# Fitting a nanobody to a cAMP-binding domain

A surface that mixes acidic, basic and nonpolar groups poses a problem of placement, because a side chain that suits one neighbor may be at odds with the next. Here that surface belongs to a Bacteroidota cAMP-binding domain, of the kind found in CRP or the regulatory subunits of cAMP-dependent protein kinases. The binder is a nanobody. All structures and binding outcomes below are computed, and none has been measured.

Target sequence: MFTKNETDQSNLSTTDRLRKEIEEFVCLSEQELDFVLDHFQLRHFKKHQIILHEGDNAQHEYFVLDGLLRVTKLDATGKEHILQFGMENRWITDSEAYHTQSKATLTIDCLEKTTAFSLTLEQRDKLCQALPKMETFFLKKTTLALLTLQKRILCFLSSNASDRYHHILSVYPGLIQRVPKAMIASYLGVSRETLSRLSKTNP

Starting nanobody: QVQLQESGGGLVQPGGSLRLSCAASGSIAFIYQMGWYRQPPGKQREWVATITRNGFKRYADSVKGRFAISRDNAKNTVYLQMNDLKPEDTAVYYCNAVNYLIASWGQGTQVTVSS

Structure prediction before any mutation:
């Protein structure tokens, strides 16, 4: 017989979603959870809304509850490069701008109607001062983000396009069914023609 | 290295049900996500459902309300309950596990829905 780990996520409260994310790494009492929640703000964004534009003050990091975010950079020629997607249960921000409190160097927009918790650096610092176990949580979260970024760099440097394609199928479950192929090609660093060919081959 | 073993496939009539199982073994300590994909005849592999280590579940639109993913953390086993099966659900179903962004795949189990 299955246990509470089988709960249907579609019925979880926003509070339970954040609790489960934090409790992957640290335990919270009910009072501690309430204190943590006081530092987050629940946000609702429309499809196509730009929630951070290059040059803005980057005030928030986001934990995606439902929806899909995209992180992009315009290069000097005006070409758009996709750095990252933010699917459900992912943390998204312009990390340099957020942590150094400088102007945004990236754009973040919503590919779908999106619900997320947001957290300012000021509130994150207050939370960690008052509840030090949250420093442990953020350290572990950041370590995993580093591993993800390292893997992405290694994929660009050493993996062929086919391996990159099949890897994204696993890392971003269902993303290919949620976005245009052109976005997938941009993220993988391949042409649309190459992606079309890869999508017709086995892993 | 993670090894994945699927079971539970078979032939079923439209409207019927099947339950797929996938047991994970080997280097399983840091599997944070498991899921099911399927490859219909002559088509590309497509995502069906995922469940994260903390129990978060997602489903492809084509199966919402008919399929249910679940897991037994003690056994490192994920299940896919498939109800109200349709001919278009005919495919090889693959189990998937993600560990440090490295994906492991099973060998697949055939599901055939026909009268």
């Amino acid at each position: 017989m299955f246990t509470k780990n089988e709960t249907d996520q579609s019925n979880l409260s926003t509070t339970d979603r954040l609790r489960k994310e934090i409790e992957e790494f640290v335990c919270l009492s009910e009072q501690e959870l309430d204190f943590v929640l006081d530092h987050f703000q629940l946000r609702h964004f429309k499809k196509h809304q730009i929630i951070l534009h290059e040059g803005d003050n980057a005030q928030h990091e986001y934990f995606v509850l439902d929806g899909l975010l995209r992180v992009t950079k315009l290069d000097a020629t005006g070409k758009e490069h996709i750095l990252q997607f933010g699917m459900e249960n992912r943390w998204i921000t312009d990390s340099e701008a957020y942590h150094t409190q400088s102007k945004a160097t990236l754009t973040i927009d919503c590919l779908e109607k999106t619900t997320a918790f947001s957290l300012t650096l000021e509130q994150r610092d207050k939370l960690c001062q008052a509840l030090p176990k949250m420093e442990t949580f953020f350290l572990k979260k950041t370590t995993l983000a580093l591993l993800t970024l390292q893997k992405r760099i290694l994929c660009f440097l050493s993996s062929n396009a086919s391996d990159r394609y099949h890897h994204i199928l696993s890392v971003y479950p269902g993303l290919i069914q949620r976005v245009p192929k052109a976005m997938i090609a941009s993220y993988l660093g391949v042409s649309r023609e190459t992606l079309s060919r890869l999508s017709k081959t086995n892993p | 290295q993670v090894q994945l073993q699927e079971s539970g496939g078979g032939l079923v009539q439209p409207g019927g049900s099947l339950r797929l199982s996938c047991a994970a073994s080997g280097s399983i300590a840091f599997i944070y996500q498991m899921g099911w994909y399927r490859q219909p005849p002559g088509k590309q592999r497509e995502w069906v459902a995922t469940i994260t280590r903390n129990g978060f579940k997602r489903y492809a639109d084509s199966v919402k309300g008919r399929f249910a993913i679940s897991r037994d953390n003690a056994k490192n086993t994920v299940y896919l309950q498939m109800n109200d099966l349709k001919p278009e659900d005919t495919a090889v179903y693959y189990c998937n596990a993600v560990n440090y962004l490295i994906a492991s795949w099973g060998q697949g189990t055939q599901v055939t829905v026909s009268s």

Residues are numbered sequentially along each chain, without an antibody numbering scheme.

## The loops facing target Asn89 and Arg90

Per the model, replacing binder Thr52 with Tyr moves binding sharply upward from the starting design. In CDR2, threonine only grazes target Asn89, whereas tyrosine packs against it. The pose shifts, and binder Asn54 gains a hydrogen bond to the same residue, while a few contacts elsewhere lapse. The ring plausibly fills space that threonine cannot reach. Tyr52 is carried forward.

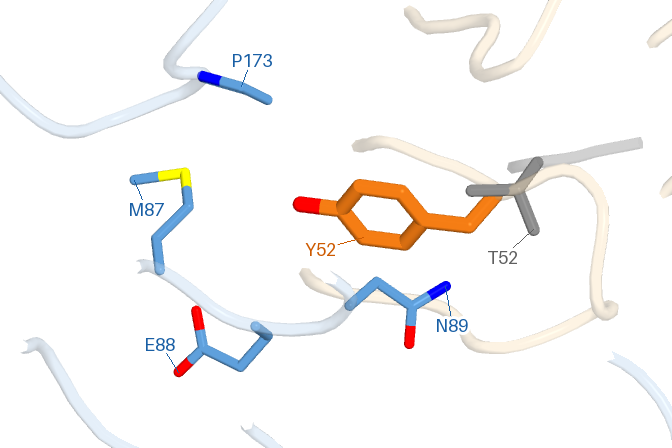
Thr52 to Tyr, with the old side chain in gray, the new in orange, and target Met87, Glu88, Asn89 and Pro173 in blue. These views use one predicted model apiece and draw its polar contacts as dashes; a bond that most other predictions lack is treated as absent in the text.

Tyr32 to Gln, placed in CDR1 of the best design so far, leaves predicted binding about where it was. Tyrosine brushes target Arg90 and glutamine brushes target Leu144, so neither seems to contribute much. The replacement is not kept.

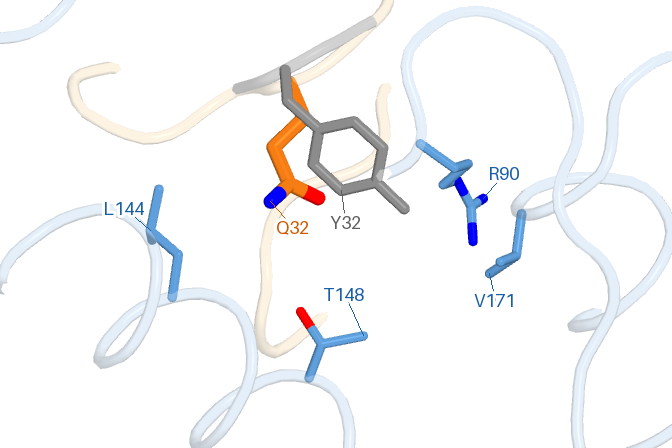
Tyr32 to Gln, with target Arg90, Leu144, Thr148 and Val171.

## The patch around target Glu88 and Pro173

Consider Arg58 to Asp, in CDR2. It is predicted to hurt binding severely. Arginine packs against target Glu88, forms a salt bridge with it and hydrogen-bonds to the backbone of target Pro173, despite the like charge of target Arg178 nearby. With aspartate, the model cannot place the binder reliably. Repulsion from Glu88 is a reasonable inference, and Arg58 stays.

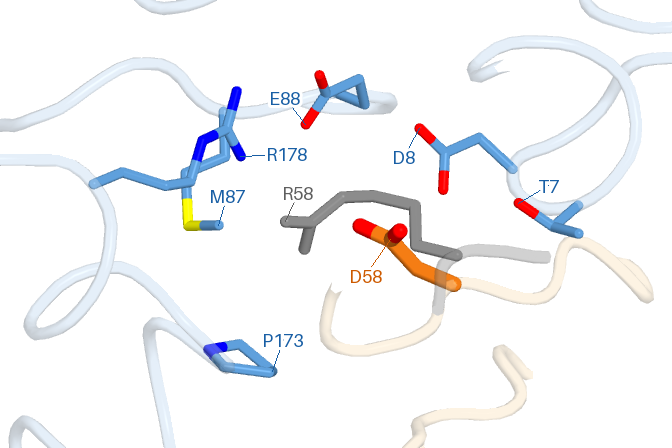
Arg58 to Asp, with target residues including Glu88, Pro173 and Arg178.

With binder Arg58 changed to Thr, the modelled interaction is undermined. Threonine makes no lasting contact, and new packing between binder Trp105 and target Leu169 does not compensate. Since even a neutral residue costs binding, arginine's reach and positive charge probably contribute in their own right. The variant is dropped.

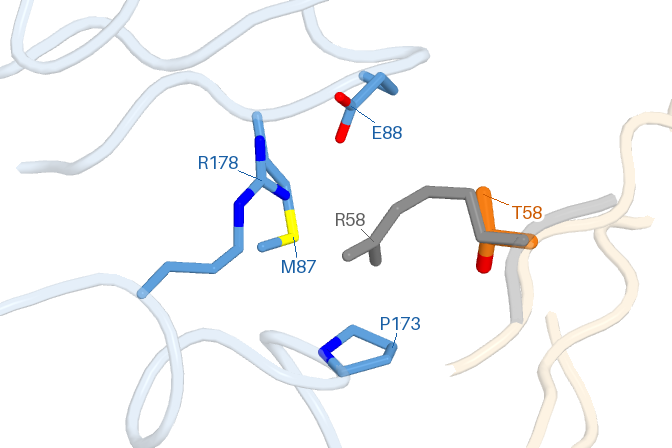
Arg58 to Thr, with target Met87, Glu88, Pro173 and Arg178.

After Tyr52 to His, Gly55 to Phe and Phe56 to Ala, all in CDR2, computed binding falls far below the best design so far. Beforehand, Tyr52 rests on target Asn89, Gly55 skims target Asn11 and Leu12, and Phe56 lies against target Asn11, Arg17, Glu88 and Asn89. No dependable pose emerges, and the variant is discarded. Lost packing or crowding at the former glycine could be responsible.

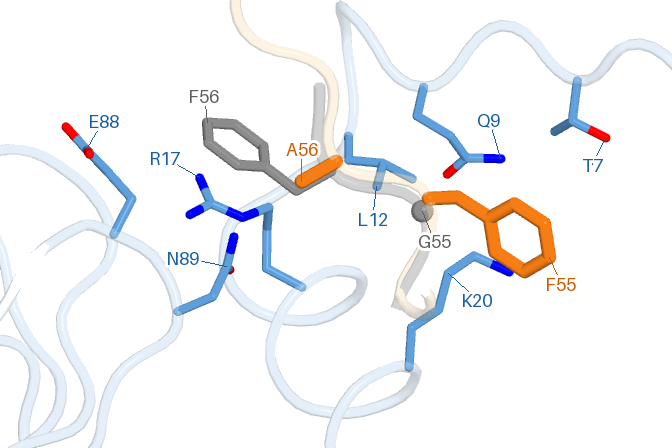
Phe56 to Ala and Gly55 to Phe, with target residues including Leu12, Arg17, Glu88 and Asn89.

Gln33 to Lys, Asn54 to Ile and Leu101 to Asn, one in each CDR, shift predicted binding very unfavorably. Gln33 had hydrogen-bonded to the backbone of target Ser170, Asn54 had bonded to target Asn89, and Leu101 had packed against target Leu147. Each pairing changes in chemical character, but the resulting pose is too uncertain to show which matters. None of the replacements is kept.

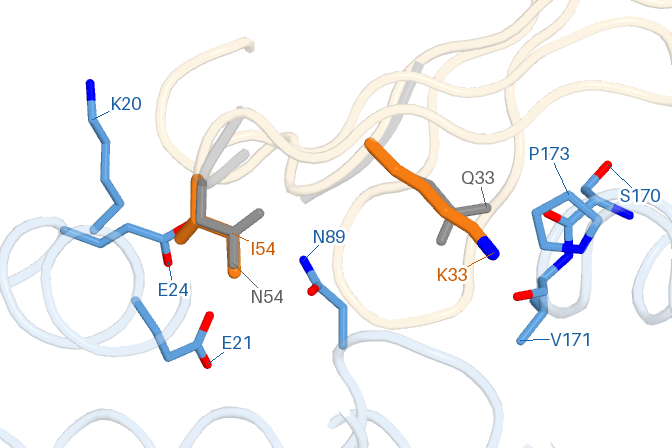
Asn54 to Ile and Gln33 to Lys, laid onto the earlier design's pose, with target residues including Lys20, Asn89, Ser170 and Pro173.

Take Thr50 to Asp, Ile51 to Phe and Tyr52 to Pro, in CDR2. Together they greatly hurt modelled binding. Thr50 had rested on target Pro173 and Tyr52 on target Asn89, while Ile51 had no stable partner. A charge beside a nonpolar ring may be costly, as may losing tyrosine, though there is no trustworthy pose to confirm either. The variant is set aside.

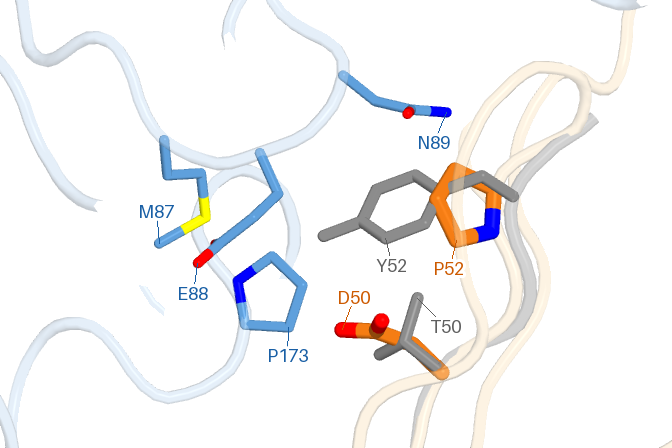
Tyr52 to Pro and Thr50 to Asp, laid onto the earlier design's pose, with target Met87, Glu88, Asn89 and Pro173.

## The faces of the target's helices

Owing to Ile102 to Asp, in CDR3, the predicted interaction is reinforced. Isoleucine hardly reaches target Lys151, but aspartate forms a salt bridge with it, which probably accounts for the gain. Binder Trp47 also regains a backbone hydrogen bond to target Gln177, and binder Trp105 packs against target Leu169. Asp102 is carried forward.

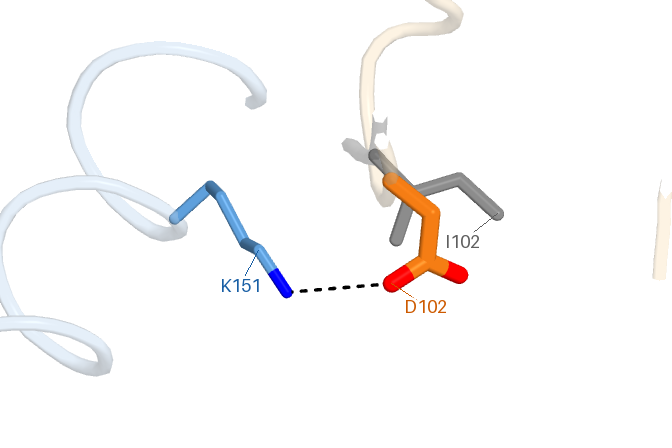
Ile102 to Asp, with target Lys151.

Per the model, binding after Tyr32 to Arg in CDR1, with Asn54 to Asp and Arg58 to Lys in CDR2, moves upward. Where Tyr32 had no steady partner, Arg32 forms salt bridges with target Glu21 and Glu24. Asp54 gives up asparagine's hydrogen bond to target Glu21 and pairs with target Arg17, still contacting target Lys20 and Asn89. Lys58 loses the bond to the backbone of target Pro173 but bridges target Asp66 as well as Glu88.

The pose also shifts, bringing binder Ile31 and Met34 against target Met1. Better charge matching is a likely explanation, although no single replacement can be credited. All three are carried forward.

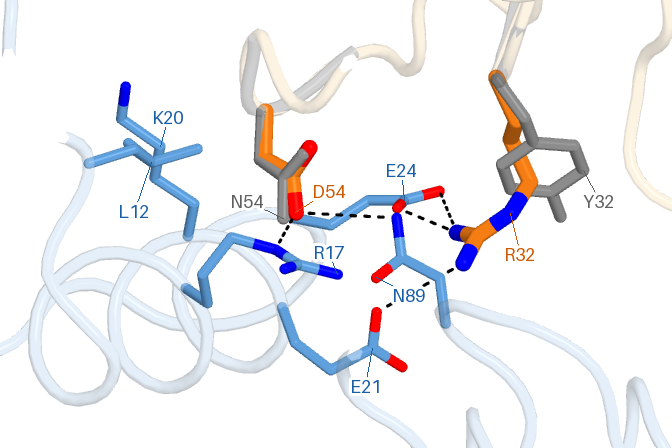
Asn54 to Asp and Tyr32 to Arg, with the old binder laid onto the new pose, and target residues including Arg17, Lys20, Glu21 and Glu24.

## The aromatic side chains of CDR2

Tyr52 to Pro, placed alone in the best design so far, shifts predicted binding unfavorably. In the current pose, tyrosine packs against target Glu88 and hydrogen-bonds to it. Proline merely grazes target Met1 and Asn89, and hydrogen bonds from binder Gln33, Gln44 and Asp54 lapse. Tyr52 is retained.

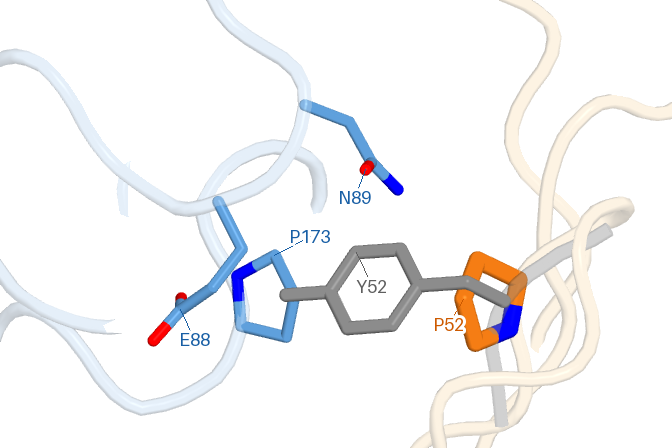
Tyr52 to Pro, with target Glu88, Asn89 and Pro173.

Consider binder Phe56 to Tyr. It makes little difference to computed binding. Either ring lies against target Arg17 and Asp66. Tyrosine adds a hydrogen bond to Asp66 but loses packing with target Glu88, and binder Tyr52 loses its hydrogen bond there. The gains and losses appear to cancel, and Phe56 stays.

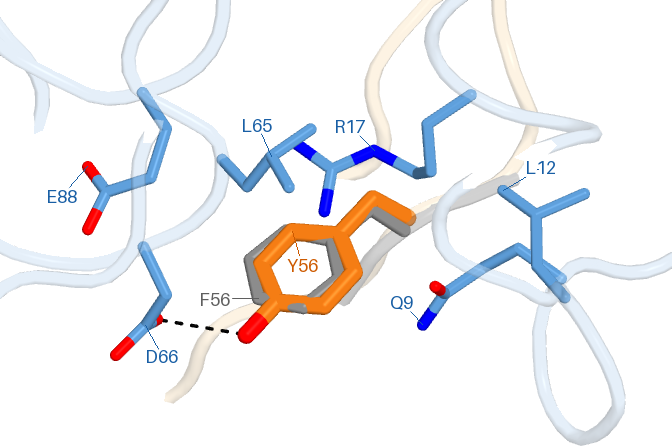
Phe56 to Tyr, with target residues including Arg17, Asp66 and Glu88.

Through binder Tyr52 to Ser, the modelled interaction is weakened. Serine, like proline, loses target Glu88 and only brushes target Met1 and Asn89. This suggests that the missing ring, more than proline's rigidity, explains both results. Serine is not adopted.

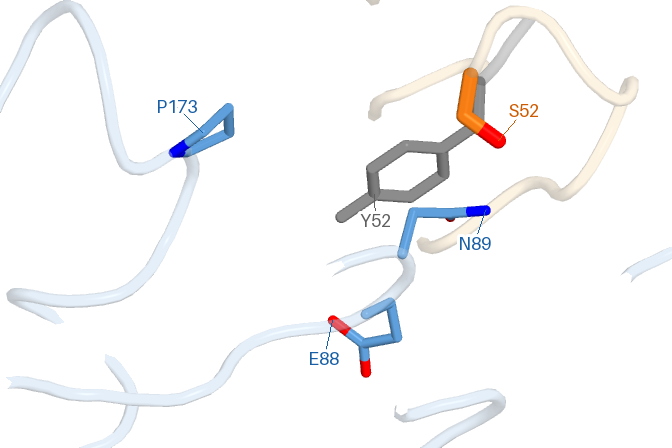
Tyr52 to Ser, with target Glu88, Asn89 and Pro173.

## Across the CDRs, from target Met1 to Ser170

After Tyr52 to Asn in CDR2, with Tyr100 to Met and Ala103 to Tyr in CDR3, predicted binding moves steeply downward. Met100 preserves packing against target Leu144, and Tyr103 extends alanine's contact with target Ser170 to His166 and His167. Asn52, however, loses target Glu88. That loss fits the other short replacements at this position, though the CDR3 changes may share the blame. The variant is dropped.

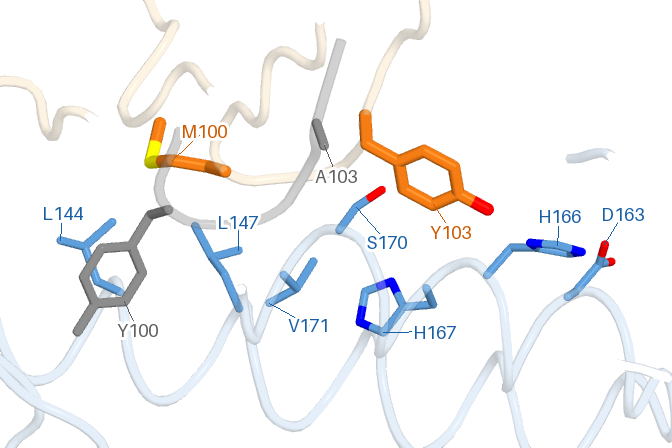
Ala103 to Tyr and Tyr100 to Met, with target residues including Leu144, His166, His167 and Ser170.

Ile51 to Tyr, Tyr52 to Leu and Phe56 to Gln, placed in CDR2, shift computed binding very unfavorably. Tyr51 loses isoleucine's contact with target Met1, and Leu52 touches target Glu88 without a hydrogen bond. Gln56 bonds to target Arg17 and the Leu65 backbone, but gives up packing with target Asp66 and Glu88. The pose moves, and binder Ile31 and Met34 also leave target Met1. The new hydrogen bonds apparently cannot repay these losses, and nothing is kept.

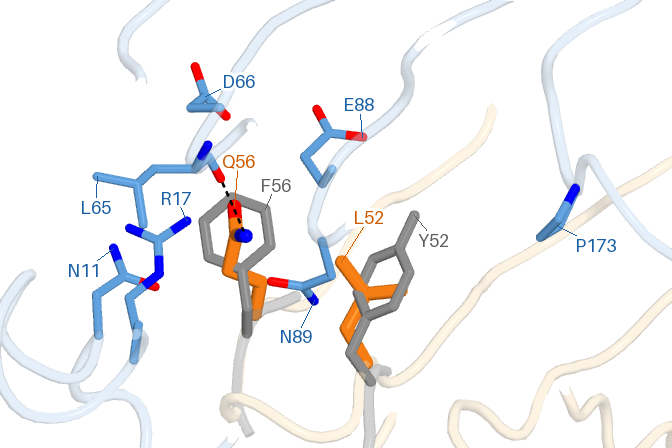
Phe56 to Gln and Tyr52 to Leu, with target residues including Arg17, Leu65, Asp66 and Glu88.

Take Arg32 to Gly and Met34 to Phe in CDR1, with Phe56 to Leu in CDR2. They are predicted to hurt binding badly. Gly32 forfeits the salt bridges to target Glu21 and Glu24, Phe34 loses target Met1 and Phe2, and Leu56 keeps target Arg17 and Glu88 but not Asp66. In the shifted pose, binder Tyr52 also parts from target Glu88. These losses cannot be separated, and the variant is discarded.

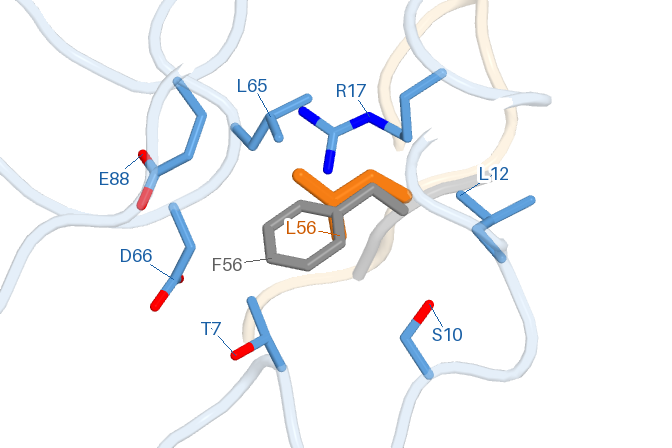
Phe56 to Leu, with target residues including Arg17, Leu65, Asp66 and Glu88.

With Ala103 to Gly, in CDR3, the modelled interaction is essentially undisturbed. Alanine rests on target Ser170, while glycine only skims it and target Val171. Binder Trp105 trades a hydrogen bond to target Ser170 for packing against target Leu169. The methyl group seems dispensable, but removing it brings no clear gain, so Ala103 stays.

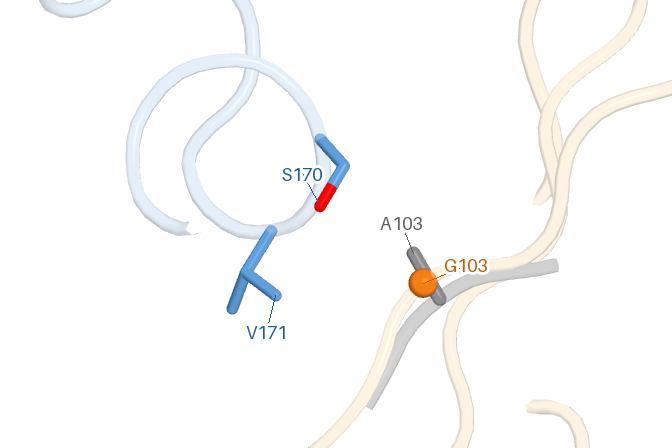
Ala103 to Gly, with target Ser170 and Val171.

## The interface as a whole

The best design overall carries Tyr32 to Arg, Thr52 to Tyr, Asn54 to Asp, Arg58 to Lys and Ile102 to Asp. It is predicted to bind far better than the start, and its interface is modelled with confidence.

Final sequence: QVQLQESGGGLVQPGGSLRLSCAASGSIAFIRQMGWYRQPPGKQREWVATIYRDGFKKYADSVKGRFAISRDNAKNTVYLQMNDLKPEDTAVYYCNAVNYLDASWGQGTQVTVSS

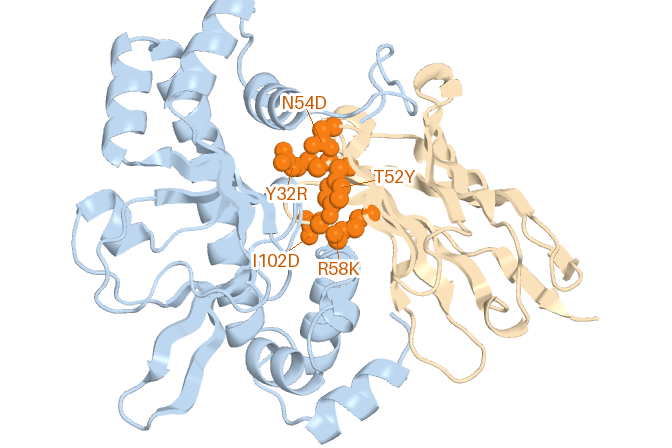
The final complex, with the target in pale blue, the binder in pale orange, and side chains that differ from the start as orange spheres.

The predictions favor aromatic packing in CDR2, surrounded by locally matched charges. The clearest preferences are tyrosine at binder position 52, against the target's Glu88 and Asn89 loop; a long, positive side chain at 58, facing target Glu88; and aspartate at 102, facing target Lys151. Binder Arg32 opposite target Glu21 and Glu24, and binder Asp54 opposite target Arg17, are favored as a set with Lys58. Either Phe or Tyr serves at binder position 56. Framework Tyr37 and Trp47 cover target Leu169 and Pro173 respectively, but remain untested.

The predictions disfavor short side chains at binder position 52, and threonine or especially aspartate at 58. They also caution against removing the ring at 56, although that evidence comes only from combined replacements.